The target was the RCK C-terminal domain of the putative transport protein YpAngola_A3793 from Yersinia pestis bv. Antiqua.

Target sequence: AFDSSYGQNRELLQTMNVAVRNPNLHGLSVQDVPLLNSDEVVCSRLKRGDLLMVPMPATVIEIGDYLHLVGQRDALEKVRLVVGE

Starting nanobody (VHH), numbered sequentially along the chain: EVQLVESGGGVVQPGGSLRLSCAASGFTLSNYDMYWYRQAAGIERELIASIYLNDITHYVKSVKGRFTISRDNSENTMYLQMNSLRAEDTGLYYCAKYSPSSPSSRPPSRRRAKYWGQGTLVTVSS

Co-folded model of the target and the binder:
């Protein structure tokens, strides 16, 4: 059976890259940050300097990381404002 | 010394309202992202609401639209306004923050510690 929600979600999904500037996130894992661990936003990649990785839930965030995020526009905008640029 | 003291819990009928307070001492509340958790009997504590440095808020689906987190920086206090209460909202409510960040520590070797209050009991019962 096909799941029609995939097509609709693809039409609404957007991406963004956000630099981590909020000092309160430094040293927290992805799973410890509600905005990054929700059904509205997925953090698909983390760039630290030249290193690009797929973050695990336990991956610890550092100031200066770039997070590649996928989600609905309103949710991504909230994450941008909380995390940084 | 860091302290968080929750208050405002009580017994309320379904559909009622309560306002919880989280009084902070030993740190400036507005400098930290702050969190509300709850714990029903036999269940692990669950995050229900968060408020970030720029006063952006986030709620889990089960409370969104019914609960509002806010803070009063002049009183160093965070609040949780709970409306349209349901029996499943019964539980012990905690506020929380993480330990200070150490940006000069590299790499962070472990997850930051969480500070909790003692909790305040909310009972929703007819």
């Amino acid at each position: 059976a096909f799941d029609s929600s995939y097509g609709q979600n693809r039409e609404l999904l957007q991406t963004m890259n956000v630099a981590v500037r909020n000092p309160n996130l430094h040293g927290l894992s992805v799973q410890d940050v509600p905005l990054l661990n929700s059904d509205e936003v997925v953090c698909s990649r983390l760039k630290r300097g030249d290193l690009l990785m797929v973050p695990m839930p336990a991956t610890v965030i550092e100031i200066g990381d770039y997070l590649h995020l996928v989600g609905q526009r309103d949710a991504l905008e909230k994450v941008r404002l909380v995390v940084g640029e | 010394e860091v302290q968080l003291v929750e208050s405002g819990g009580g017994v309320v009928q379904p559909g009622g309202s309560l306002r919880l307070s989280c009084a902070a001492s030993g740190f400036t509340l507005s400098n930290y992202d702050m969190y509300w958790y709850r714990q029903a009997a036999g269940i692990e504590r669950e995050l229900i609401a968060s408020i970030y440095l720029n006063d952006i808020t986030h709620y889990v689906k089960s409370v969104k639209g019914r609960f509002t987190i806010s803070r009063d920086n002049s009183e160093n206090t965070m609040y949780l306004q709970m409306n349209s209460l349901r029996a499943e909202d019964t539980g012990l409510y905690y506020c929380a923050k993480y330990s200070p960040s150490s940006p000069s520590s590299r790499p962070p070797s472990r997850r930051r510690a969480k500070y909790w209050g003692q909790g305040t009991l909310v009972t929703v019962s007819s």

All structures and binding effects were predicted by computation, and none was measured experimentally.

## Candidate 1: position 33

The swap D33→F, in the binder's CDR1, was predicted to improve binding greatly. Aspartate had rested against target N24 alone, whereas phenylalanine reached target N22, N24, L25, L28 and V82. The gain probably came from replacing a charge with a ring suited to this partly hydrophobic patch. Elsewhere, binder Y35 gained a hydrogen bond to the backbone of target D32, while the backbone of binder T57 lost one to target K78. This design became the parent, the running best on which further swaps were made.

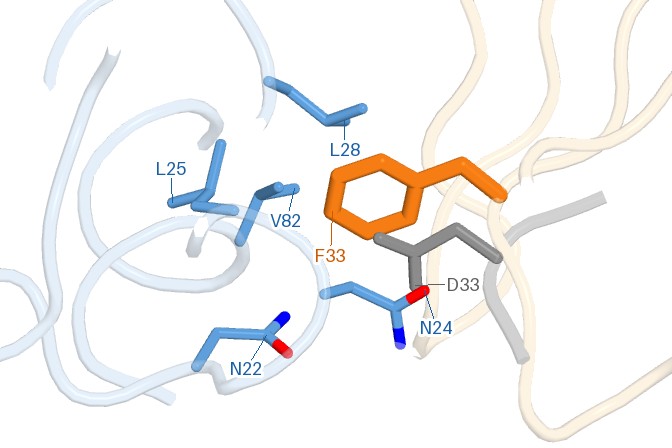
D33→F beside target N22, N24, L25, L28 and V82, with the old side chain gray, the new one orange and target residues blue. Here and below, any dashes link polar atoms that lie close in one sampled model; some don't hold up in repeat predictions, and the text doesn't count them.

## Candidate 2: position 58

With H58→W in CDR2, predicted affinity increased slightly. Both side chains lay against target P34 and L35, so the larger, more hydrophobic indole may simply have covered the same nonpolar surface better. W58 was carried forward with F33.

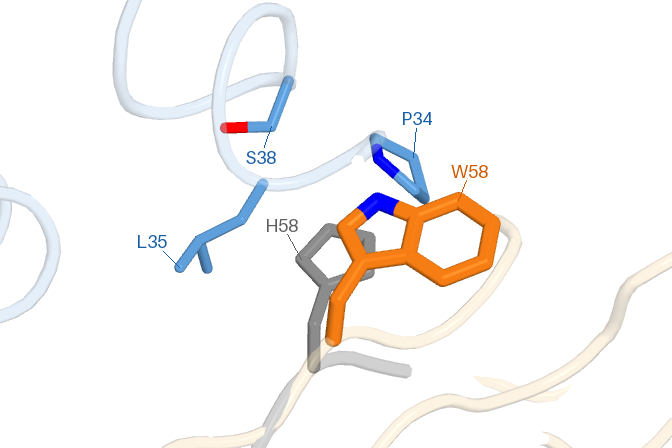
H58→W near target P34, L35 and S38.

## Candidate 3: positions 54, 58 and 98

The combination of N54→F, W58→Y and Y98→F scored level with the parent. Binder F54 met target L81 and E85, where asparagine had only grazed L81, and Y58 stayed on target P34 and L35. In CDR3, F98 remained against target L28 and D32 but, lacking a hydroxyl, lost the hydrogen bond to D32. The effects may have been small or may have cancelled, and none of the swaps was kept.

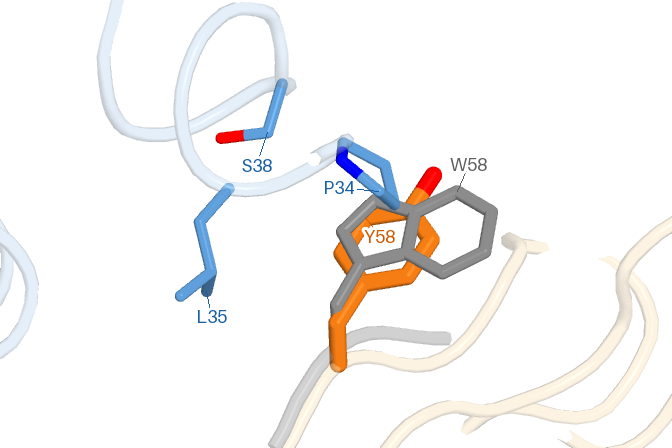
W58→Y with target P34, L35 and S38.

## Candidate 4: position 53

L53→I left predicted affinity essentially unchanged. Leucine had sat at the fringe of target N22, N24 and V82, while isoleucine settled against target L81 and V82. The closer fit coincided with the loss of backbone hydrogen bonds from binder S102 and S105 to target H26. The parent was retained.

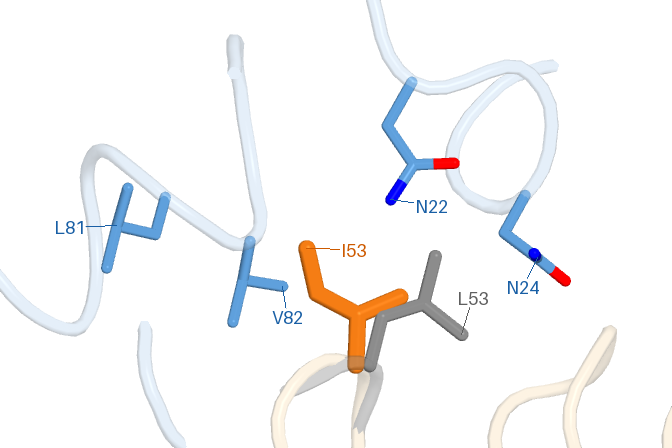
L53→I among target N22, N24, L81 and V82.

## Candidate 5: positions 50, 52 and 58

Together, S50→V, Y52→G and W58→V were predicted to impair binding severely. In the parent, Y52 had covered target V33, L35 and V82, W58 had covered target P34 and L35, and S50 had just reached target P34. The variant could not be placed reliably on the target, so its contacts were unknown. Stripping aromatic rings from this hydrophobic surface was a plausible cause, although no swap was isolated. All were discarded.

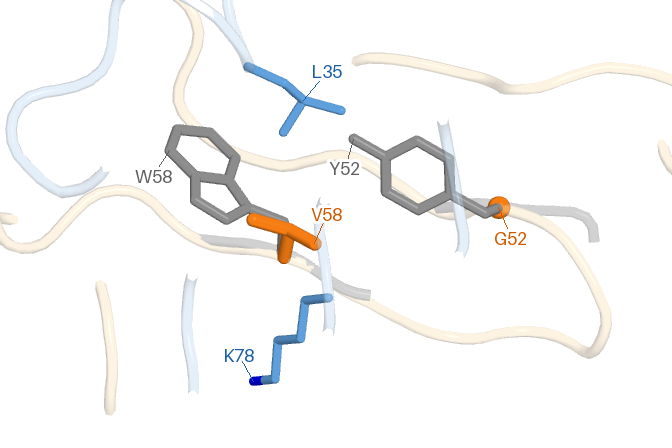
W58→V and Y52→G near target L35 and K78, with the old binder superimposed on the new pose.

## Candidate 6: positions 54, 58 and 98

No appreciable change in binding was predicted for N54→G, W58→F and Y98→F. Glycine gave up a marginal contact with target L81, and binder F98 again kept its packing without the hydrogen bond to target D32. Binder F58 preserved the contacts with target P34 and L35, suggesting that a smaller aromatic ring could serve there. The parent stayed as it was.

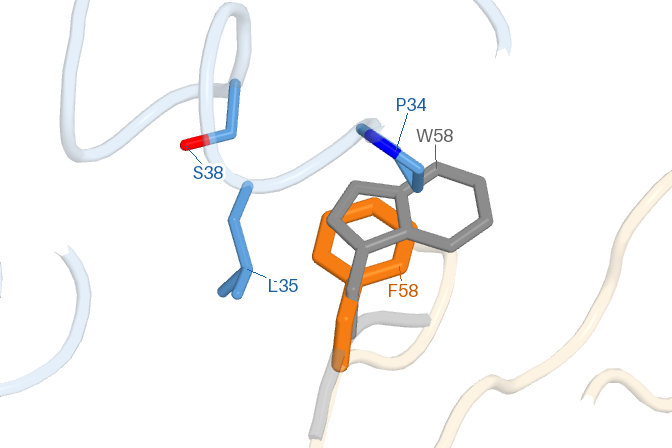
W58→F beside target P34, L35 and S38.

## Candidate 7: position 56

The I56→Y variant scored about the same as the parent. Isoleucine had contacted target L35, K78, L81 and V82. Tyrosine kept L35 and K78, exchanged the others for target V79 and formed a hydrogen bond to target E40. Meanwhile, binder W58 lost target L35, and the salt bridge from binder K64 moved from target E40 to D39. This appeared to be an even trade, and I56 was retained.

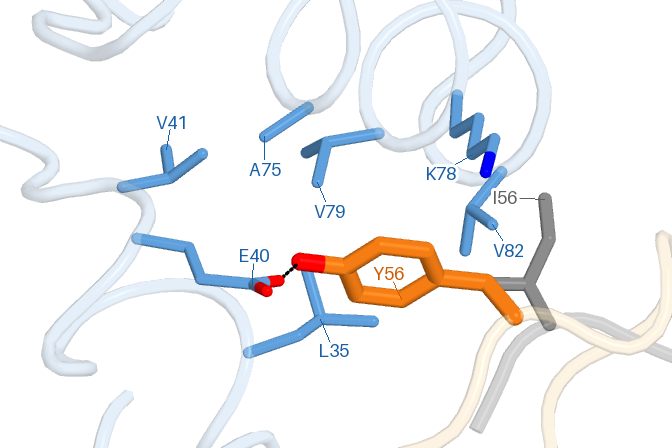
I56→Y with nearby target residues, including L35, E40, K78, V79 and V82.

## Candidate 8: position 106

R106→L, in CDR3, was predicted neither to strengthen nor to weaken binding. Arginine had leaned on target I63 and hydrogen-bonded to its backbone, whereas leucine found no lasting partner. Those contacts either mattered little or were offset by new ones, such as a hydrogen bond from binder R112 to the backbone of target P23. The swap was not adopted.

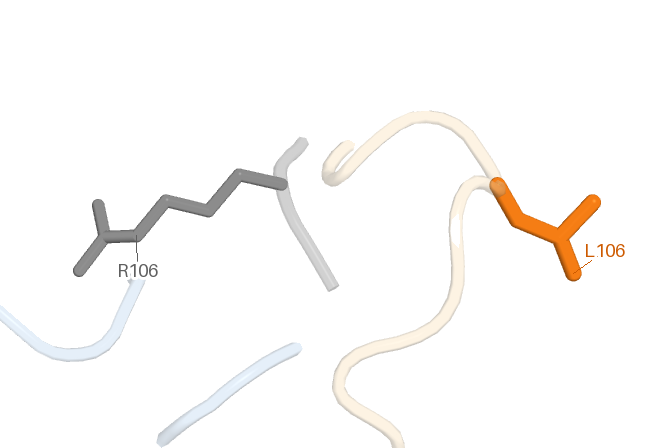
R106→L with the old binder overlaid on the new pose and no target residue close enough to draw.

## Candidate 9: position 57

Predicted affinity held steady after T57→L. Threonine and leucine both merely brushed target L35, so the added hydrophobic surface apparently had little to bury itself against. The parent kept T57.

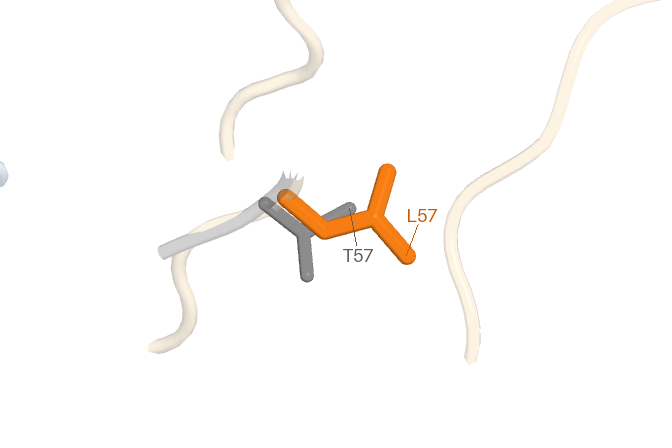
T57→L, with no target residue near enough to show.

## Candidate 10: positions 31, 58 and 108

Combining N31→P, W58→Y and P108→R was predicted to weaken binding. Binder P31 preserved the backbone hydrogen bond to target N24, but Y58 held target P34 without L35. Binder P108 had lain against target H26, G27 and E62, and arginine made no stable contact in its place. Binder R106 also came near the like charge of target R48. Lost packing and repulsion could both have contributed, but the decline could not be assigned to one swap. The set was dropped.

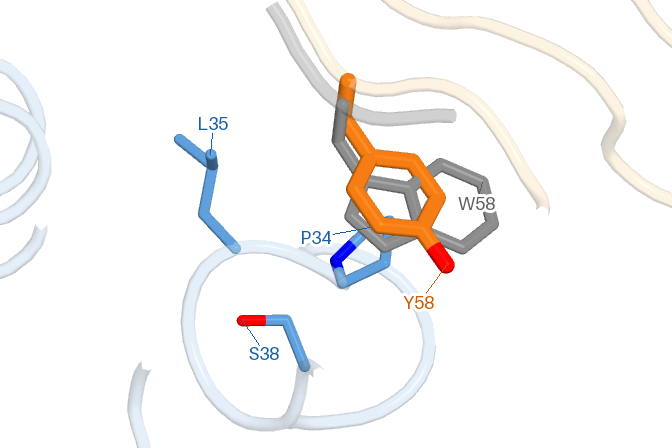
W58→Y next to target P34, L35 and S38.

## Candidate 11: position 108

On its own, P108→Q scored on a par with the parent. Glutamine gave up proline's contacts with target H26, G27 and E62, while binder P103 picked up target H26 and I63. The CDR3 loop seemed able to compensate through other residues. The swap was not carried forward.

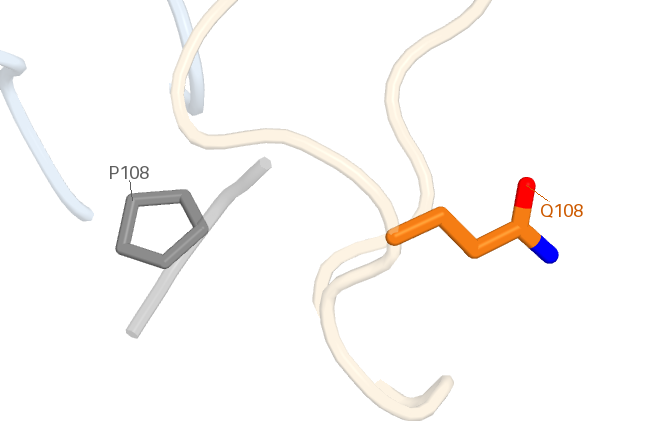
P108→Q with the old binder superimposed on the new pose and no target residue within drawing range.

## Candidate 12: positions 33, 53 and 98

With F33→L, L53→Y and Y98→R, predicted affinity decreased sharply. Binder F33 had fitted against target N24, L25, L28 and V82, but leucine only skimmed target D32. Binder Y53 remained peripheral, and R98 kept target L28 while replacing the hydrogen bond to target D32 with a salt bridge. Binder Y52 and I56 both lost target L35. The loss of F33 was a likely contributor in view of candidate 1, although these swaps were not separated. The parent was kept.

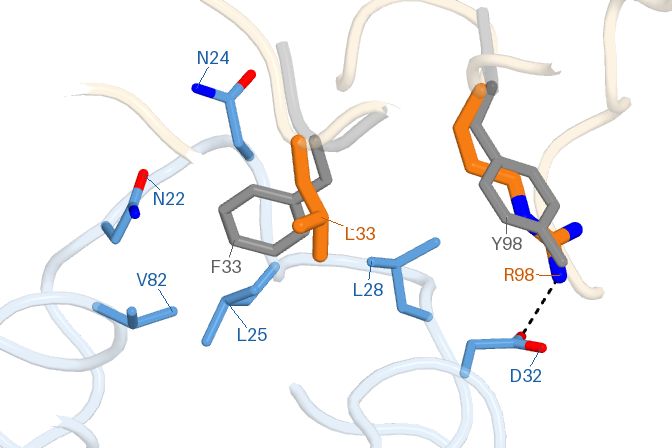
F33→L and Y98→R among target N22, N24, L25, L28, D32 and V82.

## Candidate 13: position 57

T57→W made little difference to predicted binding. Even tryptophan had only the glancing contact with target L35 seen for threonine and leucine, which suggested that this side chain lay largely outside the interface. The swap was set aside.

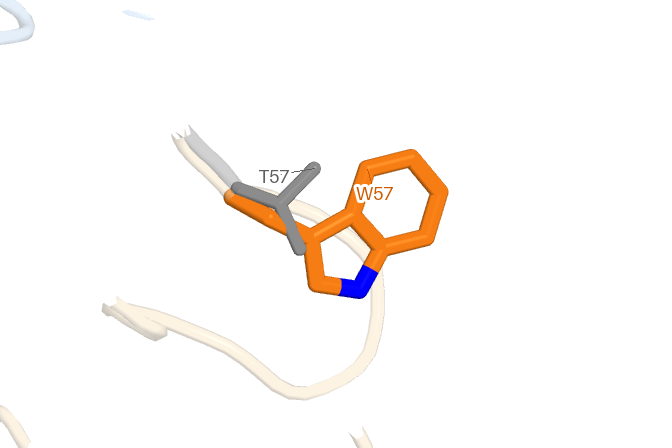
T57→W, with no target residue close enough to appear.

## Candidate 14: position 58

The single swap W58→V scored below the parent. Valine still touched target P34 and L35, as tryptophan had, but binder I56 lost its contact with L35. A small, branched side chain probably covered this surface less fully than a ring, consistent with the tolerance of tyrosine and phenylalanine in candidates 3 and 6. W58 was retained.

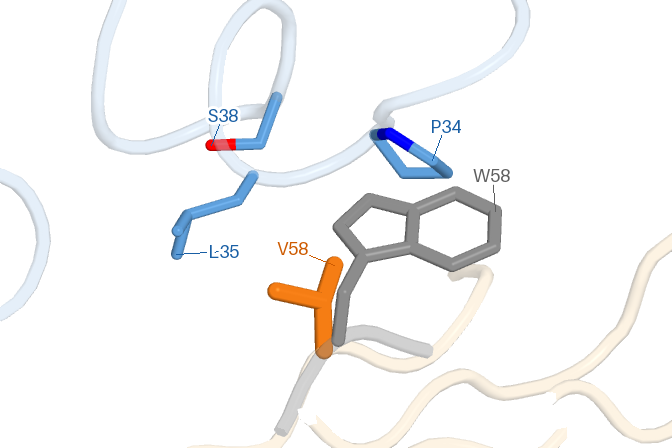
W58→V beside target P34, L35 and S38.

## Candidate 15: position 108

Binding was predicted to remain much the same with P108→S. Serine did not maintain proline's contacts with target H26, G27 and E62, but binder P103 and P107 came to rest on H26. As with glutamine, nearby loop residues may have made up the difference. The parent was unchanged.

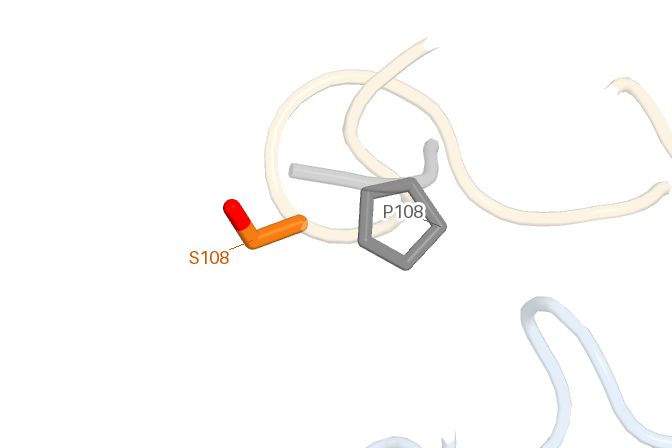
P108→S with the old binder laid over the new pose and no target residue near enough to draw.

## Candidate 16: position 108

P108→I produced no clear shift in predicted affinity. Isoleucine kept the contacts with target H26, G27 and E62 and added target V60, while binder S102 and S105 lost their backbone hydrogen bonds to H26. Extra packing here thus appeared to matter as little as its removal by glutamine or serine. Proline stayed in the parent.

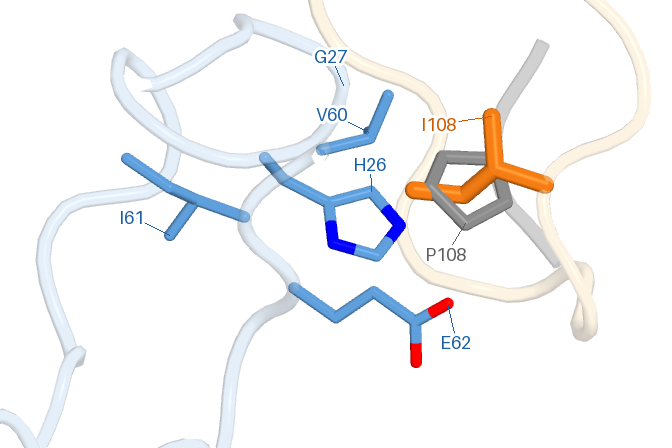
P108→I with target H26, G27, V60, I61 and E62.

## Candidate 17: positions 58, 108 and 110

A design carrying W58→Y, P108→S and R110→G scored roughly even with the parent. Binder Y58 maintained the aromatic contact with target P34 and L35. Binder S108 again disengaged as P103 and P107 met target H26, and position 110 had no persistent partner as either arginine or glycine. None of the swaps was taken forward.

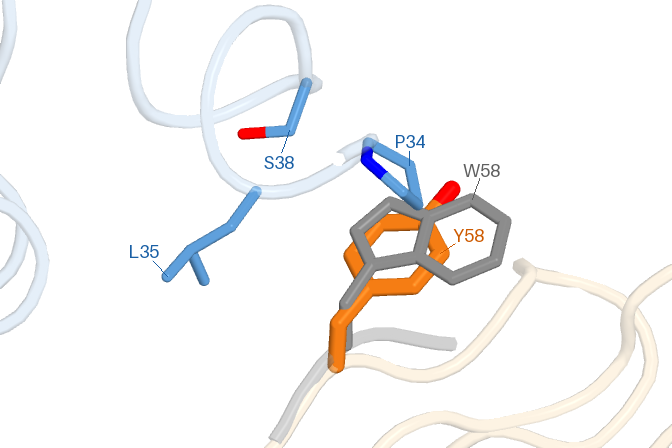
W58→Y alongside target P34, L35 and S38.

## Candidate 18: positions 32, 53 and 54

The swaps Y32→N, L53→N and N54→F were together predicted to strengthen binding. Where binder L53 had made only faint contacts, N53 formed hydrogen bonds to target N22 and the backbone of target L81. Binder F54 packed against L81, which N54 had scarcely reached, and position 32 stayed at the margin of target N24.

Asparagine's small amide can both donate and accept hydrogen bonds, so its fit to this polar site offered a plausible explanation. F54 had brought no net gain in the combination of candidate 3, but no swap was tested alone, and the credit belonged to the set. This design became the parent.

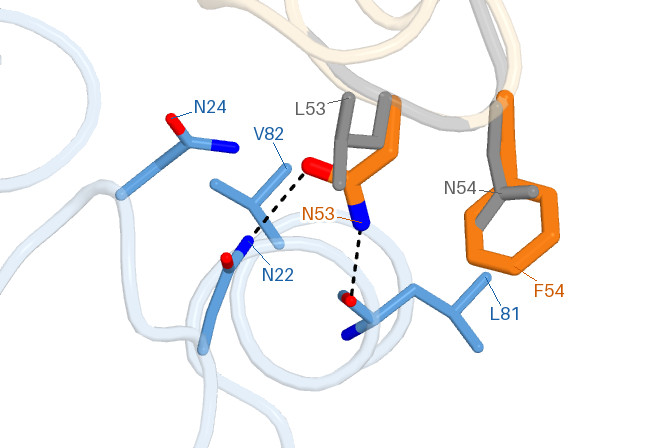
L53→N and N54→F near target N22, N24, L81 and V82.

## Candidate 19: position 111

The charge reversal R111→D left predicted binding comparable to that of the new parent. Neither side chain engaged the target consistently. Binder R110 gained a contact with target V60 and approached the like charge of target R48, so such proximity did not always carry a net cost. The swap was not kept.

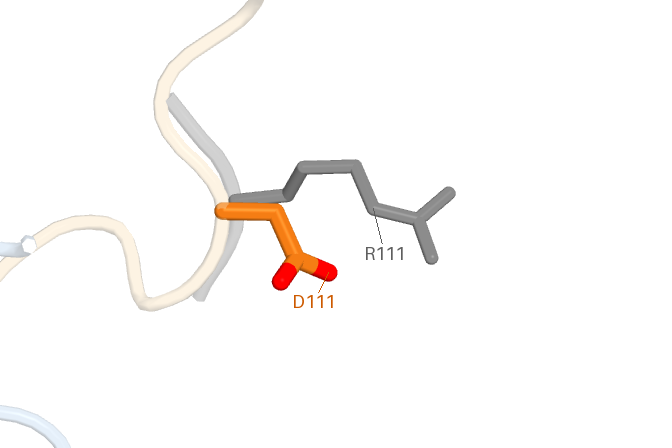
R111→D, with no target residue close enough to include.

## Final design and target preferences

Candidate 18 was the best design overall, carrying Y32→N, D33→F, L53→N, N54→F and H58→W. It scored far above the starting nanobody, and its interface was modelled with confidence.

Final sequence: EVQLVESGGGVVQPGGSLRLSCAASGFTLSNNFMYWYRQAAGIERELIASIYNFDITWYVKSVKGRFTISRDNSENTMYLQMNSLRAEDTGLYYCAKYSPSSPSSRPPSRRRAKYWGQGTLVTVSS

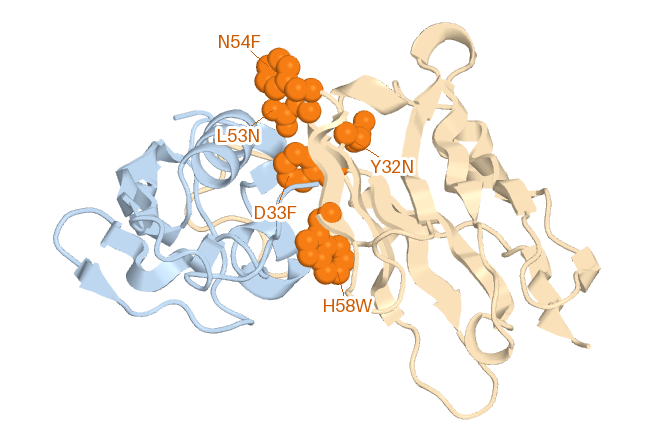
The whole final complex, with the target pale blue, the binder pale orange and side chains that differ from the start as orange spheres.

The predictions chiefly favored aromatic cover for the target's hydrophobic surface. The clearest preference was for phenylalanine at binder position 33, against target L25, L28 and V82 and the adjoining asparagines. Position 58 favored a ring over target P34 and L35, with tryptophan slightly ahead of histidine, and tyrosine or phenylalanine tolerated in several combinations. Binder Y52 and I56 spanned target L35 and V82, with tyrosine also accepted at 56. Around target N22 and L81, the favored arrangement paired a hydrogen-bonding N53 with a nonpolar F54, introduced alongside N32.

In CDR3, binder Y98 lay on target L28 and D32, and R112 bonded to the backbone of target N24 and H26, although neither was varied alone. Single swaps at binder positions 57, 106, 108 and 111 offered no predicted benefit. The predictions argued against aspartate at 33 and valine at 58. On the less specific evidence of combined swaps, they also disfavored introducing P31 and R108 together with Y58 and, most strongly, removing the rings at 52 and 58 or at 33 and 98.